The target is large ribosomal subunit protein eL30 from Thermococcus celer: MVDFAFELRKAQDTGKIVMGARKSIQYAKMGGAKLIIVARNARPDIKEDIEYYARLSGIPVYEFEGTSVELGTLLGRPHTVSALAVVDPGESRILALGGKE

The starting binder is an antibody Fv: VH: QVQLQQSGPRLVRPSQTLSLTCAISGDSVSNTDAEWSWIRQSPSRGLEWLGRTSYHLRWRNDYAVSVKSRITVNPDTSRNQFTLQLNSVTPEDTALYYCARIFYDERSDDWTGFDYWGQGTLVTVSS VL: QSALTQPASVSGSPGQSITISCTGTSSNIGDFYGVNWYQQHPDKAPKVLLYEDNQRPSGVSSRFSGSKSGNTASLTISGLQAEDQADYHCSSYTNSAAVVFGGGTKLTVL

Backbone model:
Amino acid sequence: MVDFAFELRKAQDTGKIVMGARKSIQYAKMGGAKLIIVARNARPDIKEDIEYYARLSGIPVYEFEGTSVELGTLLGRPHTVSALAVVDPGESRILALGGKE
Amino acid sequence: QVQLQQSGPRLVRPSQTLSLTCAISGDSVSNTDAEWSWIRQSPSRGLEWLGRTSYHLRWRNDYAVSVKSRITVNPDTSRNQFTLQLNSVTPEDTALYYCARIFYDERSDDWTGFDYWGQGTLVTVSS
Amino acid sequence: QSALTQPASVSGSPGQSITISCTGTSSNIGDFYGVNWYQQHPDKAPKVLLYEDNQRPSGVSSRFSGSKSGNTASLTISGLQAEDQADYHCSSYTNSAAVVFGGGTKLTVL
């Protein structure tokens, strides 16, 4: 069982996360991410682009069941976060959300 | 400093195609941090978004359901502009037409509202 | 489908606070999509006041604030000033990433 908030924070603390919808699309297209996480309320065309490019690059996409406000809060940000890319999971088990370890 | 300059005819006959151009200075139509839209305004309908073109690592066009069968929005990278074509117009297409930009704000990790607008073009559809 | 409902007009006296509502459906405003607000003076293009419910662009006064509950977003203008007399529009994205606007609200400063 994966505790999303705990594993996300652990990935942030011990690995590398790149926040932002624009940056996540770039990582989906260019590669270099091991998982992309999108908020449930991310703009539909942004989600479509992420899913399209991530599929071409072989990168799993996980839809966080909360809003972009909630995702930003989990990351300790004062603003919304609609999407993020996990470049390095560090000591976390966050990659289990994409069915890989 | 971004400026949007509109051009095109102000009178169009019913059944013809309405064509407008929005020339961009201070930014690029292919800027991945921006999206380019056409919006119209009339007393009876208020503001109505018609469609957009954007380049987020590929070109994408999106159109309002109400006009999607009649509308085309095209970028022109060589002239740094984008165009509206609305086919088969009727007097109900009479409106003040704007082009407008949405820009990506890294602070909020989202695209803003429409931060730059053209000067507006009042188009009358009449015989 | 555009279905954002705003009151046709609101009024207030200088120094008061007023609130303008924008009500939509679960297919646009709901819990998912951020609401943008625009101010429009006569014969001028709209100017963005807020985006993503409550985010202020640089240069927009903190007298303008926003909130959202359910399918209704609200713009609050505190410390009302004569220059606030204008039309106010809300907008939201839809499930197909289209943009819809409200009908607009005319604010009169008494």

The site on eL30 combines helices and loops. One helical stretch presents Arg22 and Ile25, and another carries Pro44, Tyr53 and the acidic Asp45, Glu48 and Asp49. The loops supply Asn41, Arg43 and the run from Pro78 to Ser82.

Residues are numbered sequentially along each chain, and binder positions are marked heavy-chain or light-chain. All structures and outcomes here are computed, and none comes from an assay. The starting design, which has no reliably predicted binding pose, is the first lead.

## Variant 1: heavy-chain Y104L

Leucine replaces heavy-chain Tyr104 in CDR-H3, whose contacts in the starting design are unknown. Against the target, this variant is predicted to perform worse than the current lead and is set aside. Its pose is also uncertain, so no contact explains the decline.

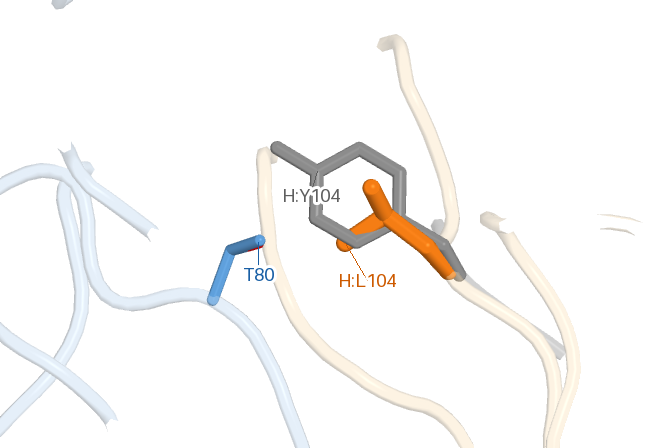
Heavy-chain Y104L near target Thr80, with the old binder laid onto the new pose, the old side chain in gray, the new one in orange and the target residue in blue. These views use one predicted model apiece and draw its polar contacts as dashes; only those that persist from model to model count as bonds in the text.

## Variant 2: light-chain Q55R

Light-chain Gln55 in CDR-L2, likewise without assignable contacts, becomes arginine. In silico, affinity improves greatly, and this variant becomes the current lead. The complex now has a credible pose, in which the arginine only grazes target His79. So faint a contact does not account for so large a gain.

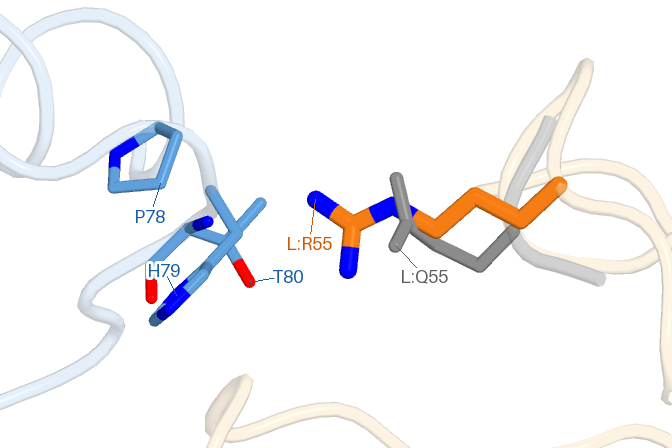
Light-chain Q55R with target Pro78, His79 and Thr80.

## Variant 3: heavy-chain R107Y

Tyrosine replaces heavy-chain Arg107, a CDR-H3 residue that makes a backbone hydrogen bond to target His79. The takeaway is that predicted binding deteriorates sharply, so arginine stays. The variant has no dependable pose. The arginine's charge, or its influence on loop shape, may matter even though its contact runs through the backbone.

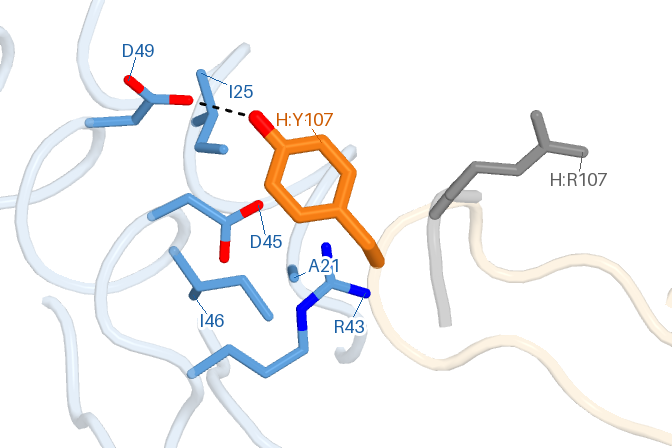
Heavy-chain R107Y, with the old binder laid onto the new pose, among target Ala21, Ile25, Arg43, Asp45, Ile46 and Asp49.

## Variant 4: heavy-chain S108E

Heavy-chain Ser108 in CDR-H3 rests against target His79 and makes a backbone hydrogen bond to Thr80. Upon its replacement by glutamate, the complex is predicted to form far less readily, and the lead is unchanged. No trustworthy pose remains to show why glutamate fares badly in this background.

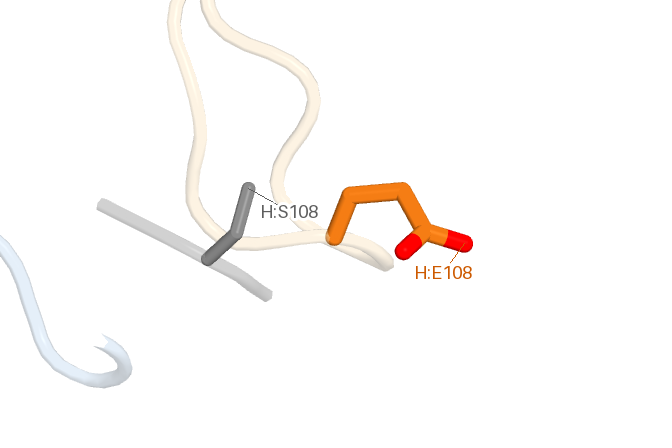
Heavy-chain S108E, with the old binder laid onto the new pose and no target residue close enough to draw.

## Variant 5: heavy-chain E106D + D109M, light-chain R55H + Y93Q

In CDR-H3, heavy-chain Glu106 lies against target Lys23, while heavy-chain Asp109 hydrogen-bonds to target Ala21, Thr80 and Ser82. Light-chain Arg55 grazes target His79, and light-chain Tyr93 in CDR-L3 both touches and hydrogen-bonds to target Arg43.

With all four replaced, the modelled interface binds far worse, and none is kept. The pose becomes uncertain. Methionine cannot reproduce the aspartate's side-chain hydrogen bonds, which makes D109M a plausible cause, but its effect is not isolated.

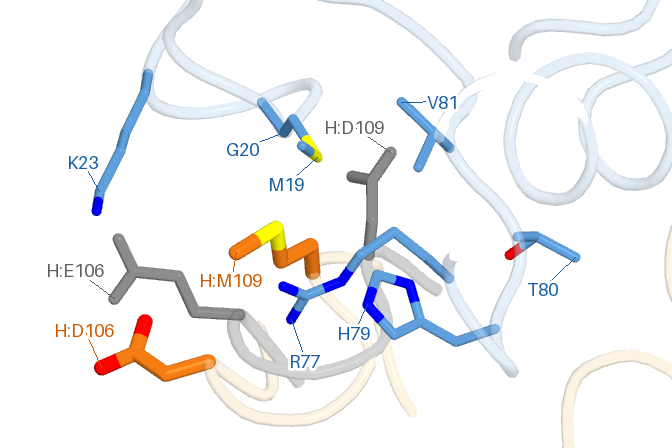
Heavy-chain D109M + E106D with target Met19, Gly20, Lys23, Arg77, His79, Thr80 and Val81.

## Variant 6: heavy-chain D33N + S108E, light-chain F32G + A97K

Heavy-chain Asp33 in CDR-H1 just reaches target Arg22, and heavy-chain Ser108 meets target His79 and Thr80. Light-chain Phe32 in CDR-L1 lies across target Arg40, Asn41 and Thr67, while light-chain Ala97 in CDR-L3 sits against target Pro44 and Asp45. Computed affinity increases, and all four replacements pass into the current lead.

Light-chain Lys97 keeps the alanine's contacts and adds a salt bridge to target Glu48, a natural match for this acidic helix. Heavy-chain Asn33 hydrogen-bonds to target Arg22, and light-chain Gly32 retains only a backbone bond to target Asn41. Heavy-chain Glu108 makes backbone bonds to target His79 and Thr80. Elsewhere, salt bridges from heavy-chain Glu35 to target Arg22 and from heavy-chain Arg52 to target Asp45 disappear.

No single replacement can take the credit. S108E is very damaging alone, so its effect apparently depends on the surrounding sequence.

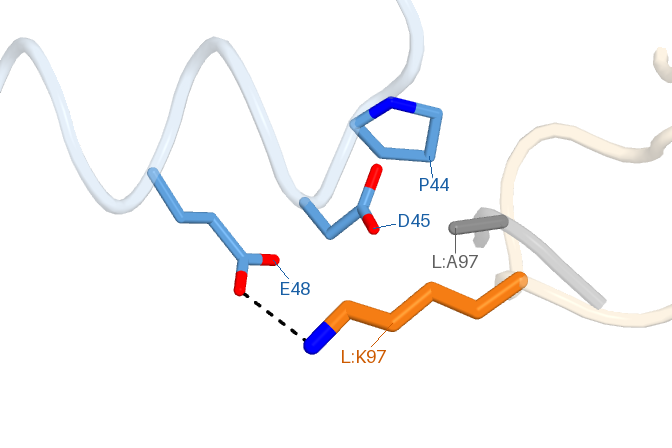
Light-chain A97K with target Pro44, Asp45 and Glu48.

## Variant 7: heavy-chain E35Y

Tyrosine replaces heavy-chain Glu35 in CDR-H1, which forms a salt bridge with target Arg43 but also sits near the like charge of target Asp45. This variant is predicted to perform far worse than the current lead and is dropped. The binder adopts a different pose, with the tyrosine brushing target Pro78. Losing the salt bridge, adding a bulky ring, or both probably outweighs any relief from charge repulsion.

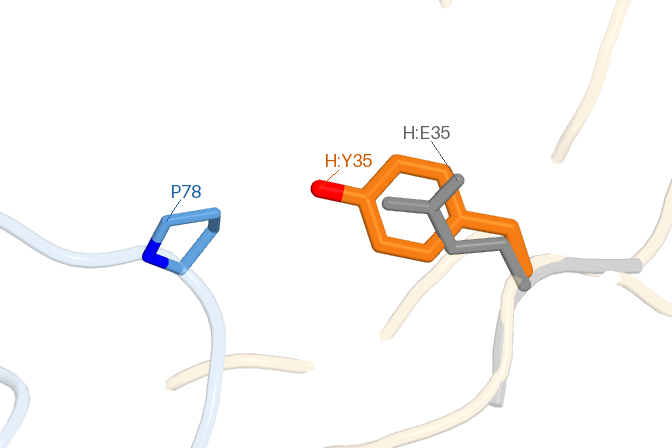
Heavy-chain E35Y near target Pro78, with the old binder laid onto the new pose.

## Variant 8: light-chain D31G

Light-chain Asp31 in CDR-L1, in marginal contact with target Asn41, becomes glycine. In silico, affinity is on par with the current lead, which stands. Glycine makes the same faint contact, while light-chain Arg55 loses touch with target His79. The aspartate side chain appears to contribute little.

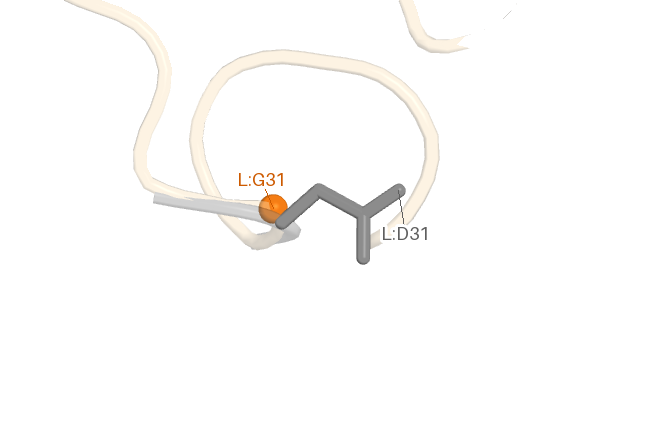
Light-chain D31G, with no target residue close enough to draw.

## Variant 9: light-chain V99Y

Tyrosine replaces light-chain Val99, a CDR-L3 residue with no consistent target contact. Predicted binding holds steady, and valine is retained. The tyrosine hydrogen-bonds to target Arg43, and light-chain Asp31 gains a salt bridge to target Arg40. However, some light-chain packing against target Pro44 and Asp45 is lost, so the changes may cancel.

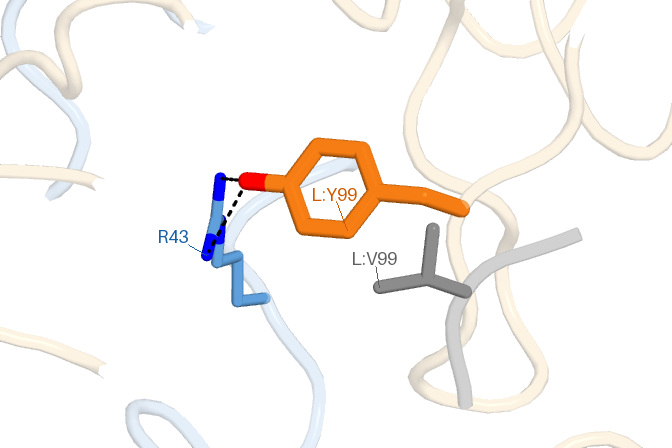
Light-chain V99Y with target Arg43.

## Variant 10: heavy-chain W111F

Heavy-chain Trp111 in CDR-H3 leans on target Arg43. Upon its replacement by phenylalanine, the complex is expected to form about as readily, and the lead keeps tryptophan. The smaller ring still meets target Arg43 and also touches Ile46, suggesting that the full indole is unnecessary.

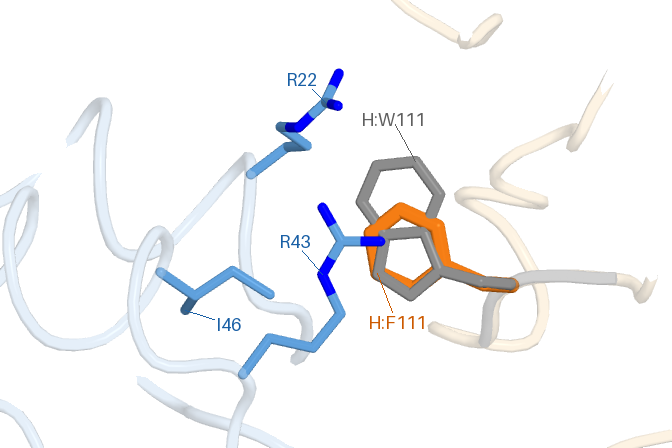
Heavy-chain W111F with target Arg22, Arg43 and Ile46.

## Variant 11: heavy-chain H56W + W111D, light-chain D31S + R55Q

Heavy-chain His56 in CDR-H2 rests on target Arg22 and Ile25, and heavy-chain Trp111 on target Arg43. Light-chain Asp31 skims target Asn41, and light-chain Arg55 lies against target His79. With these four replaced, the modelled interface binds about the same, and the lead stands.

Heavy-chain Trp56 extends to target Gln26, and heavy-chain Asp111 forms a salt bridge with target Arg43, perhaps substituting charge pairing for ring packing. Light-chain Gln55 makes no lasting contact. Either the arginine that helped earlier is dispensable in this background, or the other replacements compensate for it.

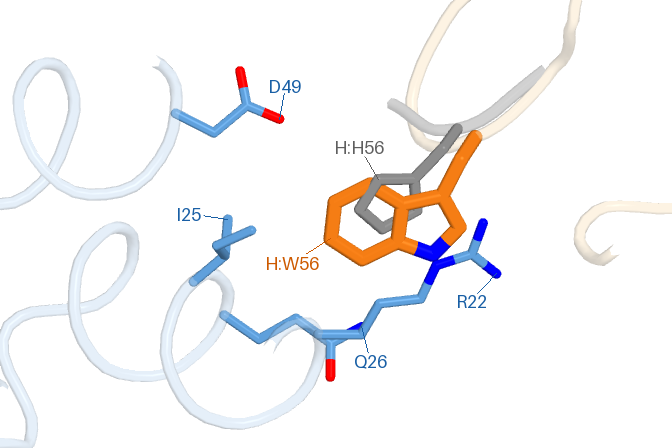
Heavy-chain H56W with target Arg22, Ile25, Gln26 and Asp49.

## Variant 12: heavy-chain T32L

Leucine replaces heavy-chain Thr32 in CDR-H1, which makes a backbone hydrogen bond to target Arg22. Computed affinity decreases relative to the current lead, so threonine stays. The backbone bond survives, but neighboring heavy-chain Asn33 loses its hydrogen bond to the same arginine, and heavy-chain Arg52 comes near the like-charged target Arg43. The larger, nonpolar side chain may disturb this polar arrangement.

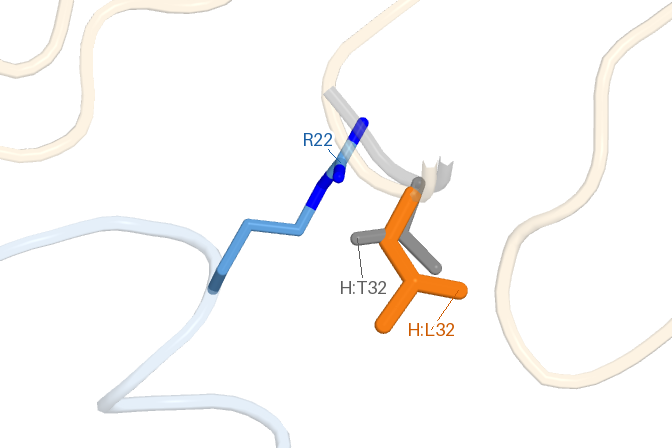
Heavy-chain T32L with target Arg22.

## Variant 13: heavy-chain H56F + E108T, light-chain R55E + Y93G

Heavy-chain His56 contacts target Arg22 and Ile25, and heavy-chain Glu108 contacts target His79 and Thr80. Light-chain Arg55 also meets target His79, while light-chain Tyr93 covers target Arg43 and Pro44. The combination is predicted to perform worse than the current lead and is not carried forward.

Both new heavy-chain residues preserve their predecessors' contacts, whereas neither new light-chain residue holds on to the target. Heavy-chain Asn33 also loses its bond to target Arg22. Removal of the tyrosine ring is a reasonable suspect, though the four effects cannot be separated here.

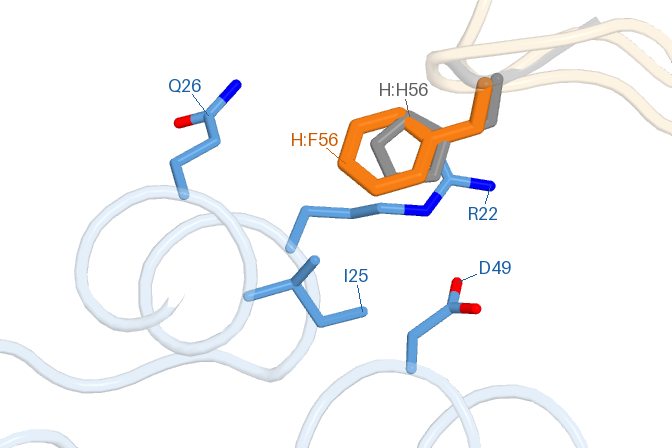
Heavy-chain H56F with target Arg22, Ile25, Gln26 and Asp49.

## Variant 14: heavy-chain E108T

The sole replacement is threonine for heavy-chain Glu108, which lies against target His79 and makes backbone hydrogen bonds to it and to Thr80. In silico, affinity improves, and this variant becomes the current lead. Threonine keeps the packing and the bond to target Thr80 but adds no contact to explain the gain. Its short, branched side chain may suit the loop's shape. The result suggests that the decline in variant 13 involves the other replacements.

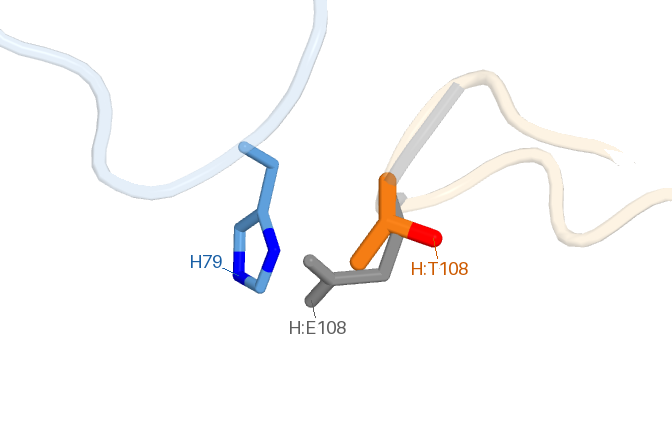
Heavy-chain E108T with target His79.

## The resulting design

Variant 14 is the best overall, with a confidently modelled interface and far better predicted binding than the start. It carries heavy-chain D33N + S108T and light-chain F32G + Q55R + A97K.

Its sequence is: VH: QVQLQQSGPRLVRPSQTLSLTCAISGDSVSNTNAEWSWIRQSPSRGLEWLGRTSYHLRWRNDYAVSVKSRITVNPDTSRNQFTLQLNSVTPEDTALYYCARIFYDERTDDWTGFDYWGQGTLVTVSS VL: QSALTQPASVSGSPGQSITISCTGTSSNIGDGYGVNWYQQHPDKAPKVLLYEDNRRPSGVSSRFSGSKSGNTASLTISGLQAEDQADYHCSSYTNSKAVVFGGGTKLTVL

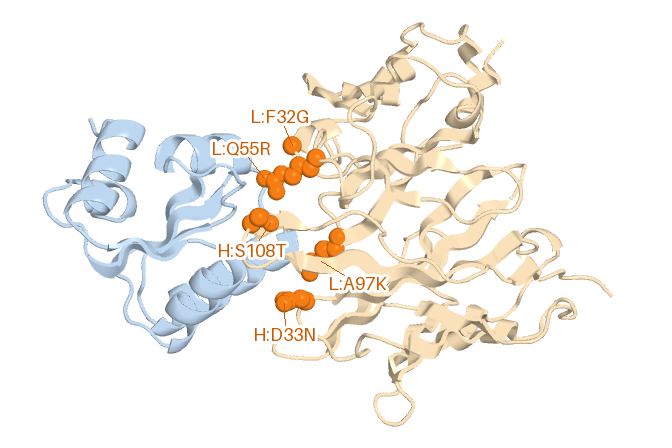
The whole final complex, with the target in pale blue, the binder in pale orange and side chains that differ from the start as orange spheres.

## What eL30 wants from a binder

The predictions favor matching the site's charges locally. Heavy-chain Glu35 pairs with target Arg43. Along the acidic helix, heavy-chain Arg58 and Arg60 pair with target Asp49, and light-chain Lys97 with target Glu48, although none of these three is tested alone.

Small polar residues are favored at the target's Pro78 to Ser82 loop, where heavy-chain Thr108 and Asp109 supply hydrogen bonds, and at target Arg22, held by heavy-chain Thr32 and Asn33. Rings provide much of the packing: light-chain Tyr33 and Tyr93 around target Pro44, and heavy-chain His56 and Tyr104 around target Arg22. Light-chain positions 31 and 99 and heavy-chain position 111 appear to leave room for variation.

The predictions disfavor tyrosine at heavy-chain 35 or 107, leucine at heavy-chain 32 or 104, and the tested combinations that remove heavy-chain Asp109 or light-chain Tyr93. They support threonine over glutamate at heavy-chain 108 and keeping arginine at light-chain 55, but both positions appear sensitive to context and merit rechecking whenever the surrounding sequence changes.